# Shaping a nanobody against a Dysgonomonas surface antigen

A loop tyrosine stands out on the opacity protein-like surface antigen of Dysgonomonas: the starting nanobody approaches it with its framework and its binding loops CDR2 and CDR3. All structures here are computed, and every effect on binding is a judgement drawn from a model's assessment of the interface, not a measurement.

Target: MKKGFLFIILISAITSNAFTQENKNSLQANVLYGSKIETVGFGLTFNLTGQKHEFSPSANFFLPKSGFKVTEINLDYHRLYGIKDRIKIFPIIGLALSNWNGDYVEDKTTKFGLNLGLGGRYNIDDRFHAGFQYKYSVMSNSGSQSAPMLTIGYKL

Starting nanobody: QVQLVESGGGLVQAGGSLKVSCAASGRSFSNDPMAWFRQAPGKEREFVSGILPDDLKLYADSVKGRFTISRDNTKNTVSLQMDSLKPEDTAVYYCAAARRLPPDIPAPYEWDYWGQGTQVTVSS

The predicted pose of the binder on its target:
Amino acid sequence: MKKGFLFIILISAITSNAFTQENKNSLQANVLYGSKIETVGFGLTFNLTGQKHEFSPSANFFLPKSGFKVTEINLDYHRLYGIKDRIKIFPIIGLALSNWNGDYVEDKTTKFGLNLGLGGRYNIDDRFHAGFQYKYSVMSNSGSQSAPMLTIGYKL
Amino acid sequence: QVQLVESGGGLVQAGGSLKVSCAASGRSFSNDPMAWFRQAPGKEREFVSGILPDDLKLYADSVKGRFTISRDNTKNTVSLQMDSLKPEDTAVYYCAAARRLPPDIPAPYEWDYWGQGTQVTVSS
Repeated sequence: MKKGFLFIILISAITSNAFTQENKNSLQANVLYGSKIETVGFGLTFNLTGQKHEFSPSANFFLPKSGFKVTEINLDYHRLYGIKDRIKIFPIIGLALSNWNGDYVEDKTTKFGLNLGLGGRYNIDDRFHAGFQYKYSVMSNSGSQSAPMLTIGYKL
Repeated sequence: QVQLVESGGGLVQAGGSLKVSCAASGRSFSNDPMAWFRQAPGKEREFVSGILPDDLKLYADSVKGRFTISRDNTKNTVSLQMDSLKPEDTAVYYCAAARRLPPDIPAPYEWDYWGQGTQVTVSS
């Protein structure tokens, strides 16, 4: 009962915030390059967009390289700054989970990371936007990754 | 000037354990992939185990669950703990390193630096 009530309150707060804002949420396709795996990835982002603030959960999948399959899940925060009518820029801070799996990996390896970055988004029209992001992920051990990313989004 | 020097090889009974180590000098390999390969008489050099800079550990199917790779960046060393040894593990074990992630990890030609090897012999 308590957990269900708290969950309902949290969901209500999130959805109320997201849906009562002027800006529309969007579903976004990502194409990115992971410097550590050294290959291209594809992914989806759901942007929960308010007037100044945006939360962007995403999942990205990298093309296999060197016998590895890498999956990345992010929860990113964007602080939106409009610099022209159709253009927003935003610093990025977020959390990442990266899973490395492959033929020679004894156990699936999951790494935690902190995302820092910068992005820009152009509103093409009332349904579409396109953008670019550059994220630097600092993982829990030794590795780090930079990932330039191109995006196309569909406003809901 | 870059050197990889293996040590710890020897003779061991089947079912026994042995640890081989690779000391690197001339540069730091803390940000490089490193691996162990082995070559039995009359056979091609084969991949045994590898370790990436972020400690992702790799094993050939024939050694999974028996061998454990580790790295000590303060000593610039990589080690391979070999347990439950079998006679078919008898080989010269080579340490290798690469400047970047090899596109084909088991392919020896993808690895840039090699040691001289250390003999491991497993008797029945």

Numbering runs sequentially along each chain, not by an antibody scheme. The tyrosine is target Y104. The site also includes target F68, W100 and E38 on strands, and K36, S66 and E106 in loops. Every replacement is made in the binder, on the best design so far.

## CDR2 and the aromatic patch

Round 1 pairs L56W in CDR2 with P106M in CDR3, and predicted binding is reduced. Binder L56 lies against target F68, W100, V105 and T109, while binder P106 meets target Y104. Tryptophan may be too bulky here, but the variant cannot be placed reliably, so neither replacement can be singled out. Both are dropped.

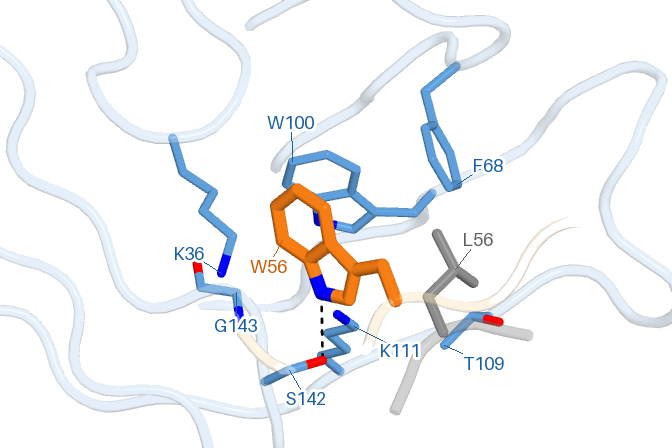
L56W beside target F68, W100 and T109, with the old side chain gray, the new one orange and target residues blue. Each close-up shows one of several predicted models, with close polar atoms joined by dashes; only those that persist from model to model count as bonds in the text.

Round 2 tries L56M and L58V, which also reduce predicted binding. Binder L58 covers target F68, Y104 and V105, and a shorter valine might fall short of them. With no dependable model of the complex, that remains a guess, and the starting design stays.

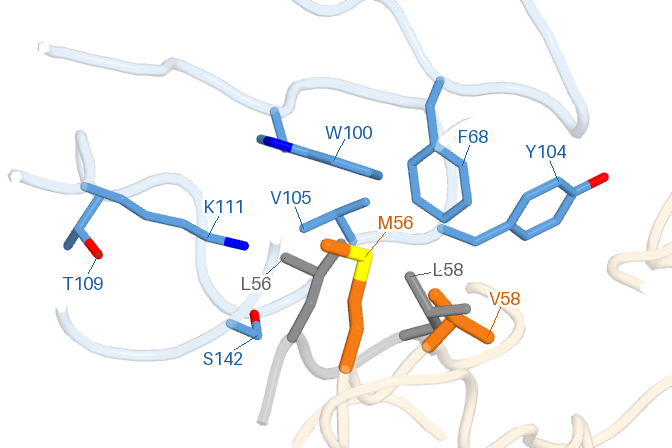
L56M and L58V near target F68, W100, Y104 and V105.

With P53V and L58M in round 3, predicted binding is improved. Binder P53 only grazes target S142, whereas valine settles against target K36 and W100, plausibly burying more nonpolar surface. Methionine at 58 keeps target Y104 and V105 but leaves F68. Elsewhere, binder D54 gains packing against target S142, and binder I105 parts from target F68. Both replacements go forward.

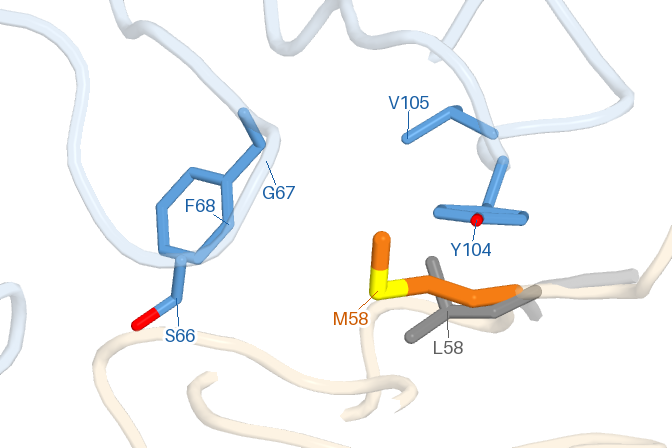
L58M with target F68, Y104 and V105.

Round 4 combines the reversal V53P with I105V in CDR3, and predicted binding is reduced. Binder V53 had been touching target K36 and W100, and binder I105 target S66; the variant's placement is uncertain. Losing the valine's packing is one possible cause, though the shorter side chain at 105 may contribute. Neither is kept.

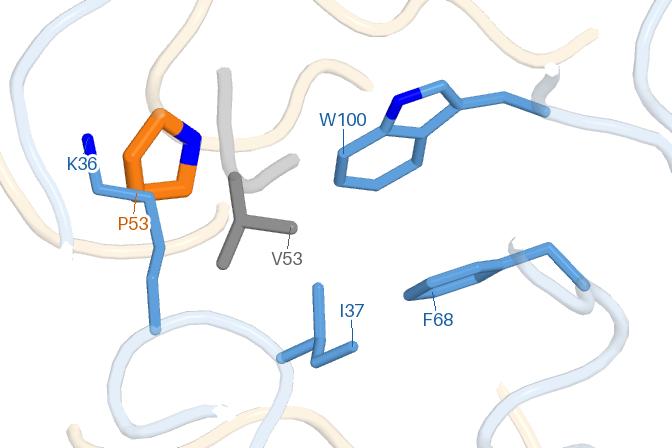
V53P, laid onto the earlier design's pose, near target K36 and W100.

Predicted binding is essentially unchanged by D55E and K57R in round 5. Both CDR2 replacements preserve charge at the fringe of the interface. Position 55 loses its faint touch on target K111 and N141, and arginine brushes target Y104, V105 and E106 just as lysine does. The best design so far stands.

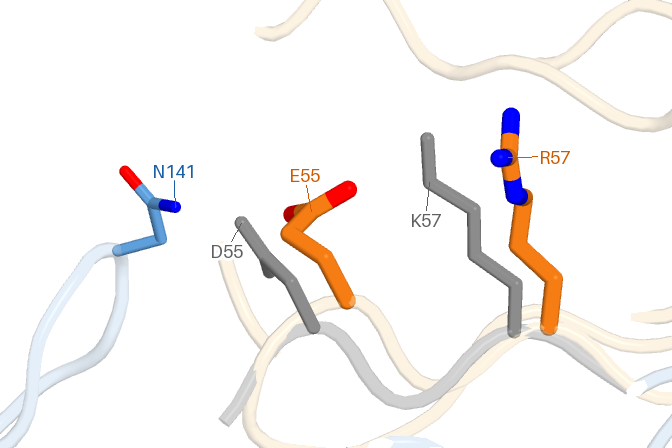
K57R and D55E, shown with target N141.

Round 6 brings L56M together with P106V, and predicted binding is improved. Methionine stays on target F68 and W100 while releasing target V105, and valine takes over the proline's contact with target Y104. Binder V53 and M58 now reach target F68, while binder L101 leaves that ring and forms a backbone hydrogen bond to target E38. Binder D54 loses a backbone bond to target K111.

Flexible methionine may help CDR2 fit around the rings, but L56M also appears in round 2, so its company seems to matter. Both replacements are kept.

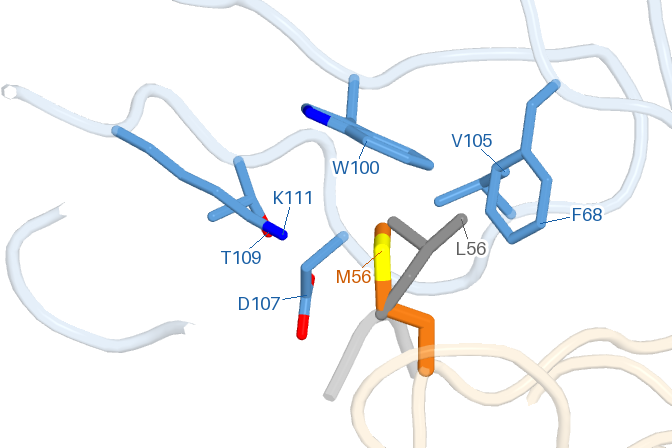
L56M beside target F68, W100 and V105.

## The loops around target Y104 and S66

In round 7, K57T in CDR2 and D104E in CDR3 reduce predicted binding. Binder K57 by now shares a backbone hydrogen bond with target E106, which threonine merely skims. Position 104 has no lasting contact either way. Binder V53 also loses target F68, and binder P102 its backbone pairing with target S66, suggesting a wider loosening. The pair is discarded.

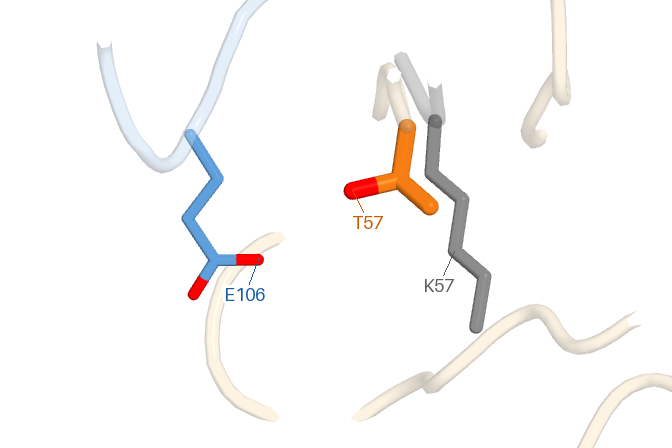
K57T next to target E106.

Round 8 changes CDR3 with D104E, I105V, V106D and Y109K, and predicted binding is improved. Aspartate at 106 adds a hydrogen bond to target Y104 while still resting against it. Binder V105 keeps the isoleucine's contacts with target S66 and Y104, binder E104 just reaches target S66, and position 109 stays unengaged. The new bond is a tempting explanation, but nothing isolates it. All four go forward.

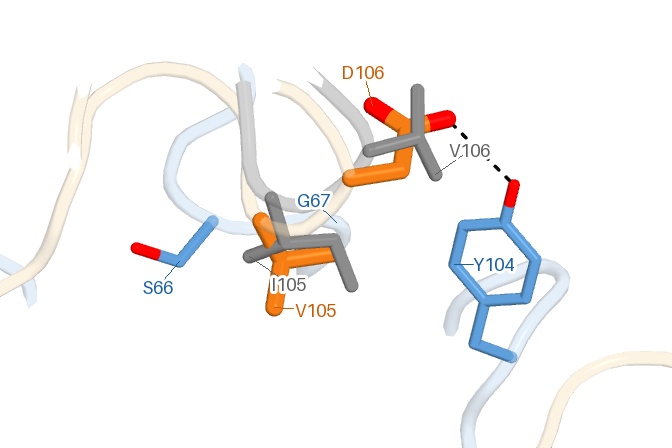
I105V and V106D with target S66, G67 and Y104.

L52F and V53T in CDR2, with P102Q and V105L in CDR3, leave predicted binding about the same in round 9. Phenylalanine keeps the contact with target F68, threonine holds target K36 and W100 but loses F68, and leucine retains target S66 and Y104. Glutamine spreads over target I37, E38, K65, S66 and F68, with hydrogen bonds to K36 and E38. Meanwhile binder L101 loses target I37, E38 and K65, so the gain looks like an exchange between neighbours. None is adopted.

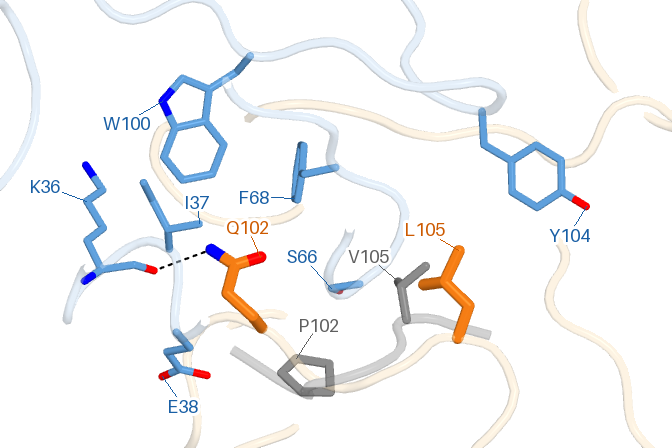
P102Q and V105L near target E38, S66 and Y104, with the old binder laid onto the new pose.

Round 10 makes D106V and E110D in CDR3, and the result is improved predicted binding. Valine gives up the hydrogen bond to target Y104 but still leans on it, and binder V105 loses its own contact with that tyrosine. Position 110 has no persistent partner before or after. A nonpolar group may suit the ring better than a charge that must shed water, although the contacts alone do not explain the gain. This becomes the best design so far.

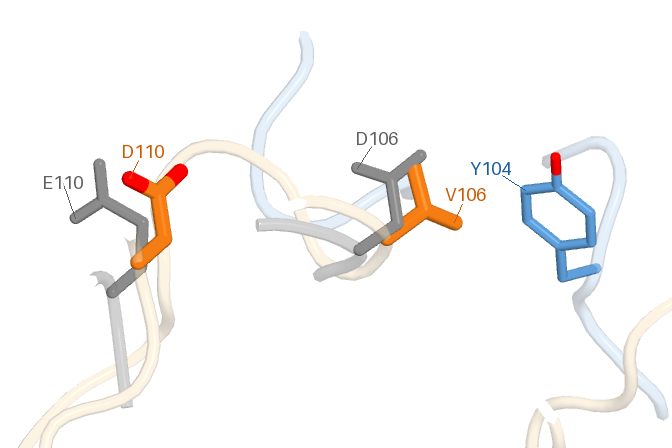
D106V and E110D, shown with target Y104.

## The polar contacts of CDR2

Round 11 introduces D54N and Y59D, and predicted binding is greatly reduced. Binder D54 forms a salt bridge with target K36 and a hydrogen bond to the backbone of target G143. Binder Y59 pairs its backbone with target Y104 and lies against target E106. No trustworthy arrangement emerges for the variant, but asparagine removes the salt bridge's negative charge, and aspartate at 59 could repel the target glutamate. Both are rejected.

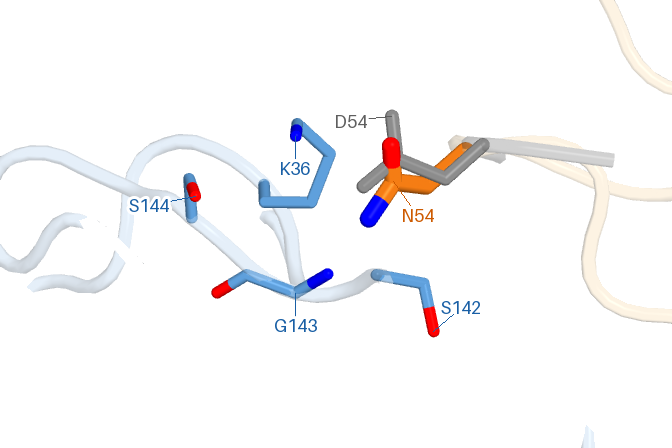
D54N, laid onto the earlier design's pose, near target K36, S142 and G143.

Y59T and the CDR3 replacement L101A reduce predicted binding in round 12. Threonine preserves the backbone bond to target Y104 and adds a hydrogen bond to target E106. Alanine still touches target E38 and K65, but loses the leucine's packing against target I37 and S66 and its backbone bond to E38. That lost coverage may outweigh the new bond, or the missing tyrosine ring may matter. Neither is retained.

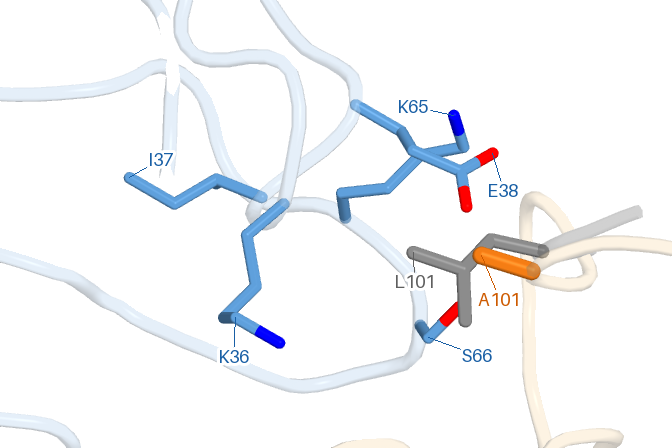
L101A among target I37, E38, K65 and S66.

For K57G and Y59N in round 13, predicted binding is reduced. The backbone bonds to target E106 and Y104 survive, asparagine adds a hydrogen bond to E106, and binder K64 and V105 gain contact with target Y104. Glycine, however, loses the lysine's packing against target E106 and may make the chain floppier. Extra contacts evidently guarantee nothing, and the variant is set aside.

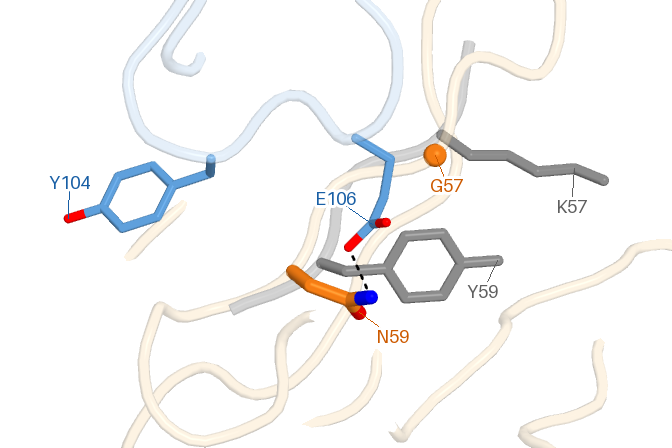
Y59N and K57G beside target Y104 and E106.

Round 14 tests K57T with A107I in CDR3, and predicted binding is effectively unchanged. This time threonine keeps the backbone bond to target E106 and offers a side-chain hydrogen bond in place of the lysine's packing. Position 107 finds no stable partner, and binder V53 loses target W100. The contrast with round 7 suggests that preserving the backbone pairing matters more than having lysine. The best design so far remains.

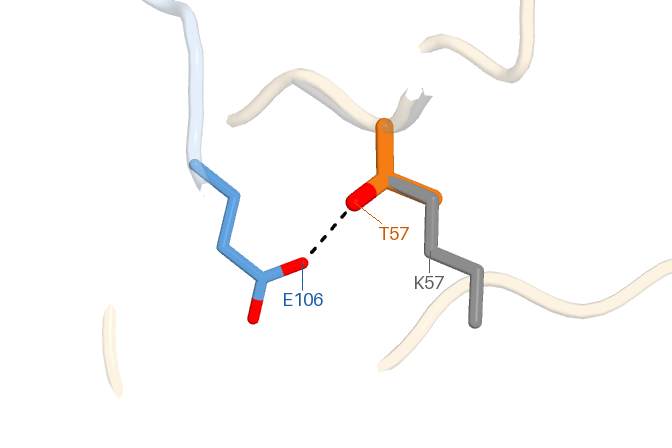
K57T alongside target E106.

## CDR3 and the surface around target E38

In round 15, L101Y and V105T sharply reduce predicted binding. Binder L101 fits against target I37, E38, K65 and S66, and binder V105 also touches target S66. Tyrosine may be too large for the leucine's place, while threonine makes a nonpolar side chain polar. The variant has no reliable placement to check either idea against, and it is dropped.

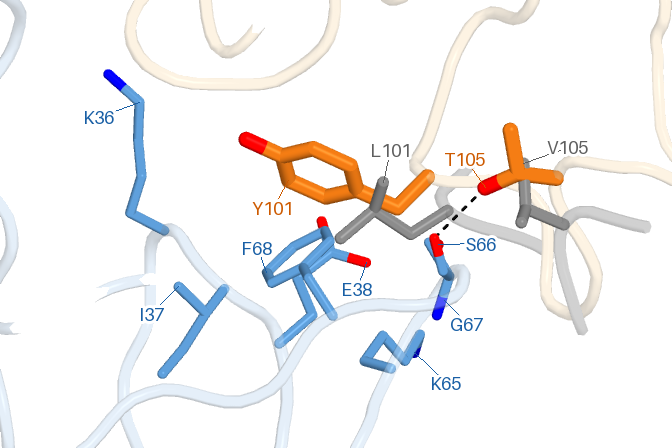
L101Y and V105T near target I37, E38, K65 and S66.

Round 16 applies P102I and V105L, and predicted binding is strongly reduced. Isoleucine reaches target I37, E38, K65, F68 and W100, but loses the proline's backbone-to-backbone pairing with target S66, though another bond to that serine remains. Leucine at 105 adds target Y104, and binder L101 loses target I37, E38 and K65. A similar exchange carries no clear cost in round 9, so neither it nor losing proline explains the drop alone. Isoleucine may cover charged residues without the hydrogen bonding that glutamine offers. Neither replacement stays.

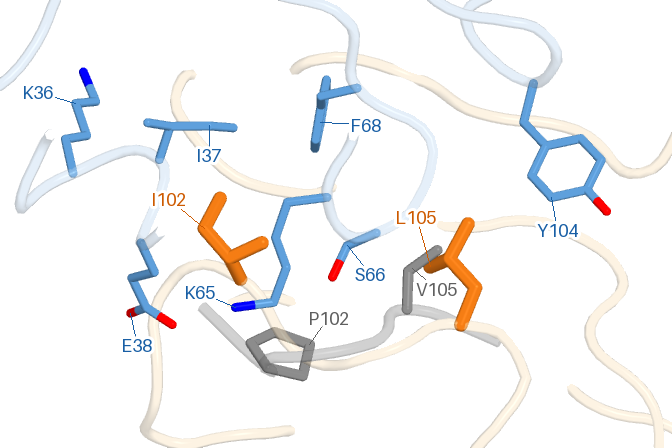
P102I and V105L near target E38, K65, S66 and Y104, with the old binder laid onto the new pose.

With L52A in CDR2 and L101F in round 17, predicted binding is reduced by a wide margin. Alanine probably cannot reach target F68 as binder L52 does, and phenylalanine may crowd the leucine's place by target E38 and K65. The complex is too uncertain to show new contacts, and the pair is discarded.

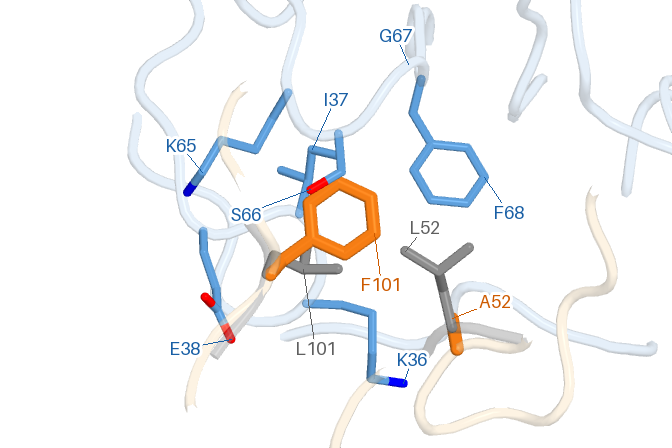
L101F and L52A, laid onto the earlier design's pose, near target E38, K65 and F68.

## The whole interface

The best design overall comes from round 10, with a confidently modelled interface and greatly improved predicted binding over the start. It carries P53V, L56M, L58M, D104E, I105V, P106V, Y109K and E110D.

Final nanobody: QVQLVESGGGLVQAGGSLKVSCAASGRSFSNDPMAWFRQAPGKEREFVSGILVDDMKMYADSVKGRFTISRDNTKNTVSLQMDSLKPEDTAVYYCAAARRLPPEVVAPKDWDYWGQGTQVTVSS

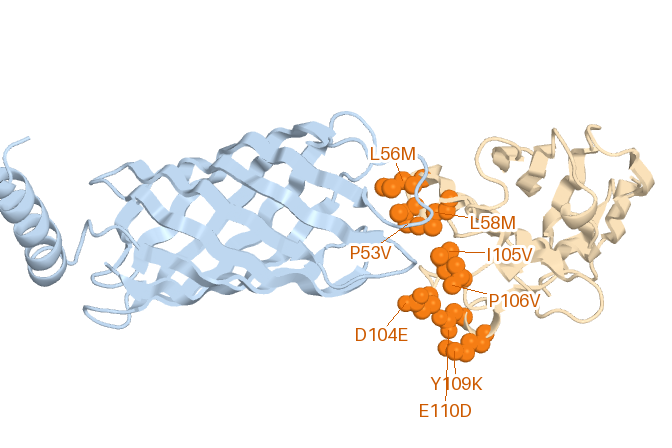
The final complex, with the target pale blue, the binder pale orange and side chains that differ from the start as orange spheres.

The predictions favor medium-sized nonpolar side chains over the target's aromatic rings. Binder L52, V53, M56 and M58 cover the patch formed by target F68 and W100, while binder F47, M58 and V106 meet target Y104. Around this core, they favor an acidic residue at binder position 54 facing target K36, and backbone pairing from binder K57 and Y59 to target E106 and Y104. In CDR3, they favor leucine at 101 against target I37, E38 and K65, with binder P102 and P103 bonding to the backbone of target S66 and binder V105 resting against it.

Because replacements come in groups, the cautions are inferences. The predictions argue against large rings at binder positions 56 and 101, shorter side chains at 52, 58 and 101, and isoleucine at 102. They also discourage removing the charge at 54 or trading the tyrosine at 59 for a small polar residue, even one that adds a hydrogen bond.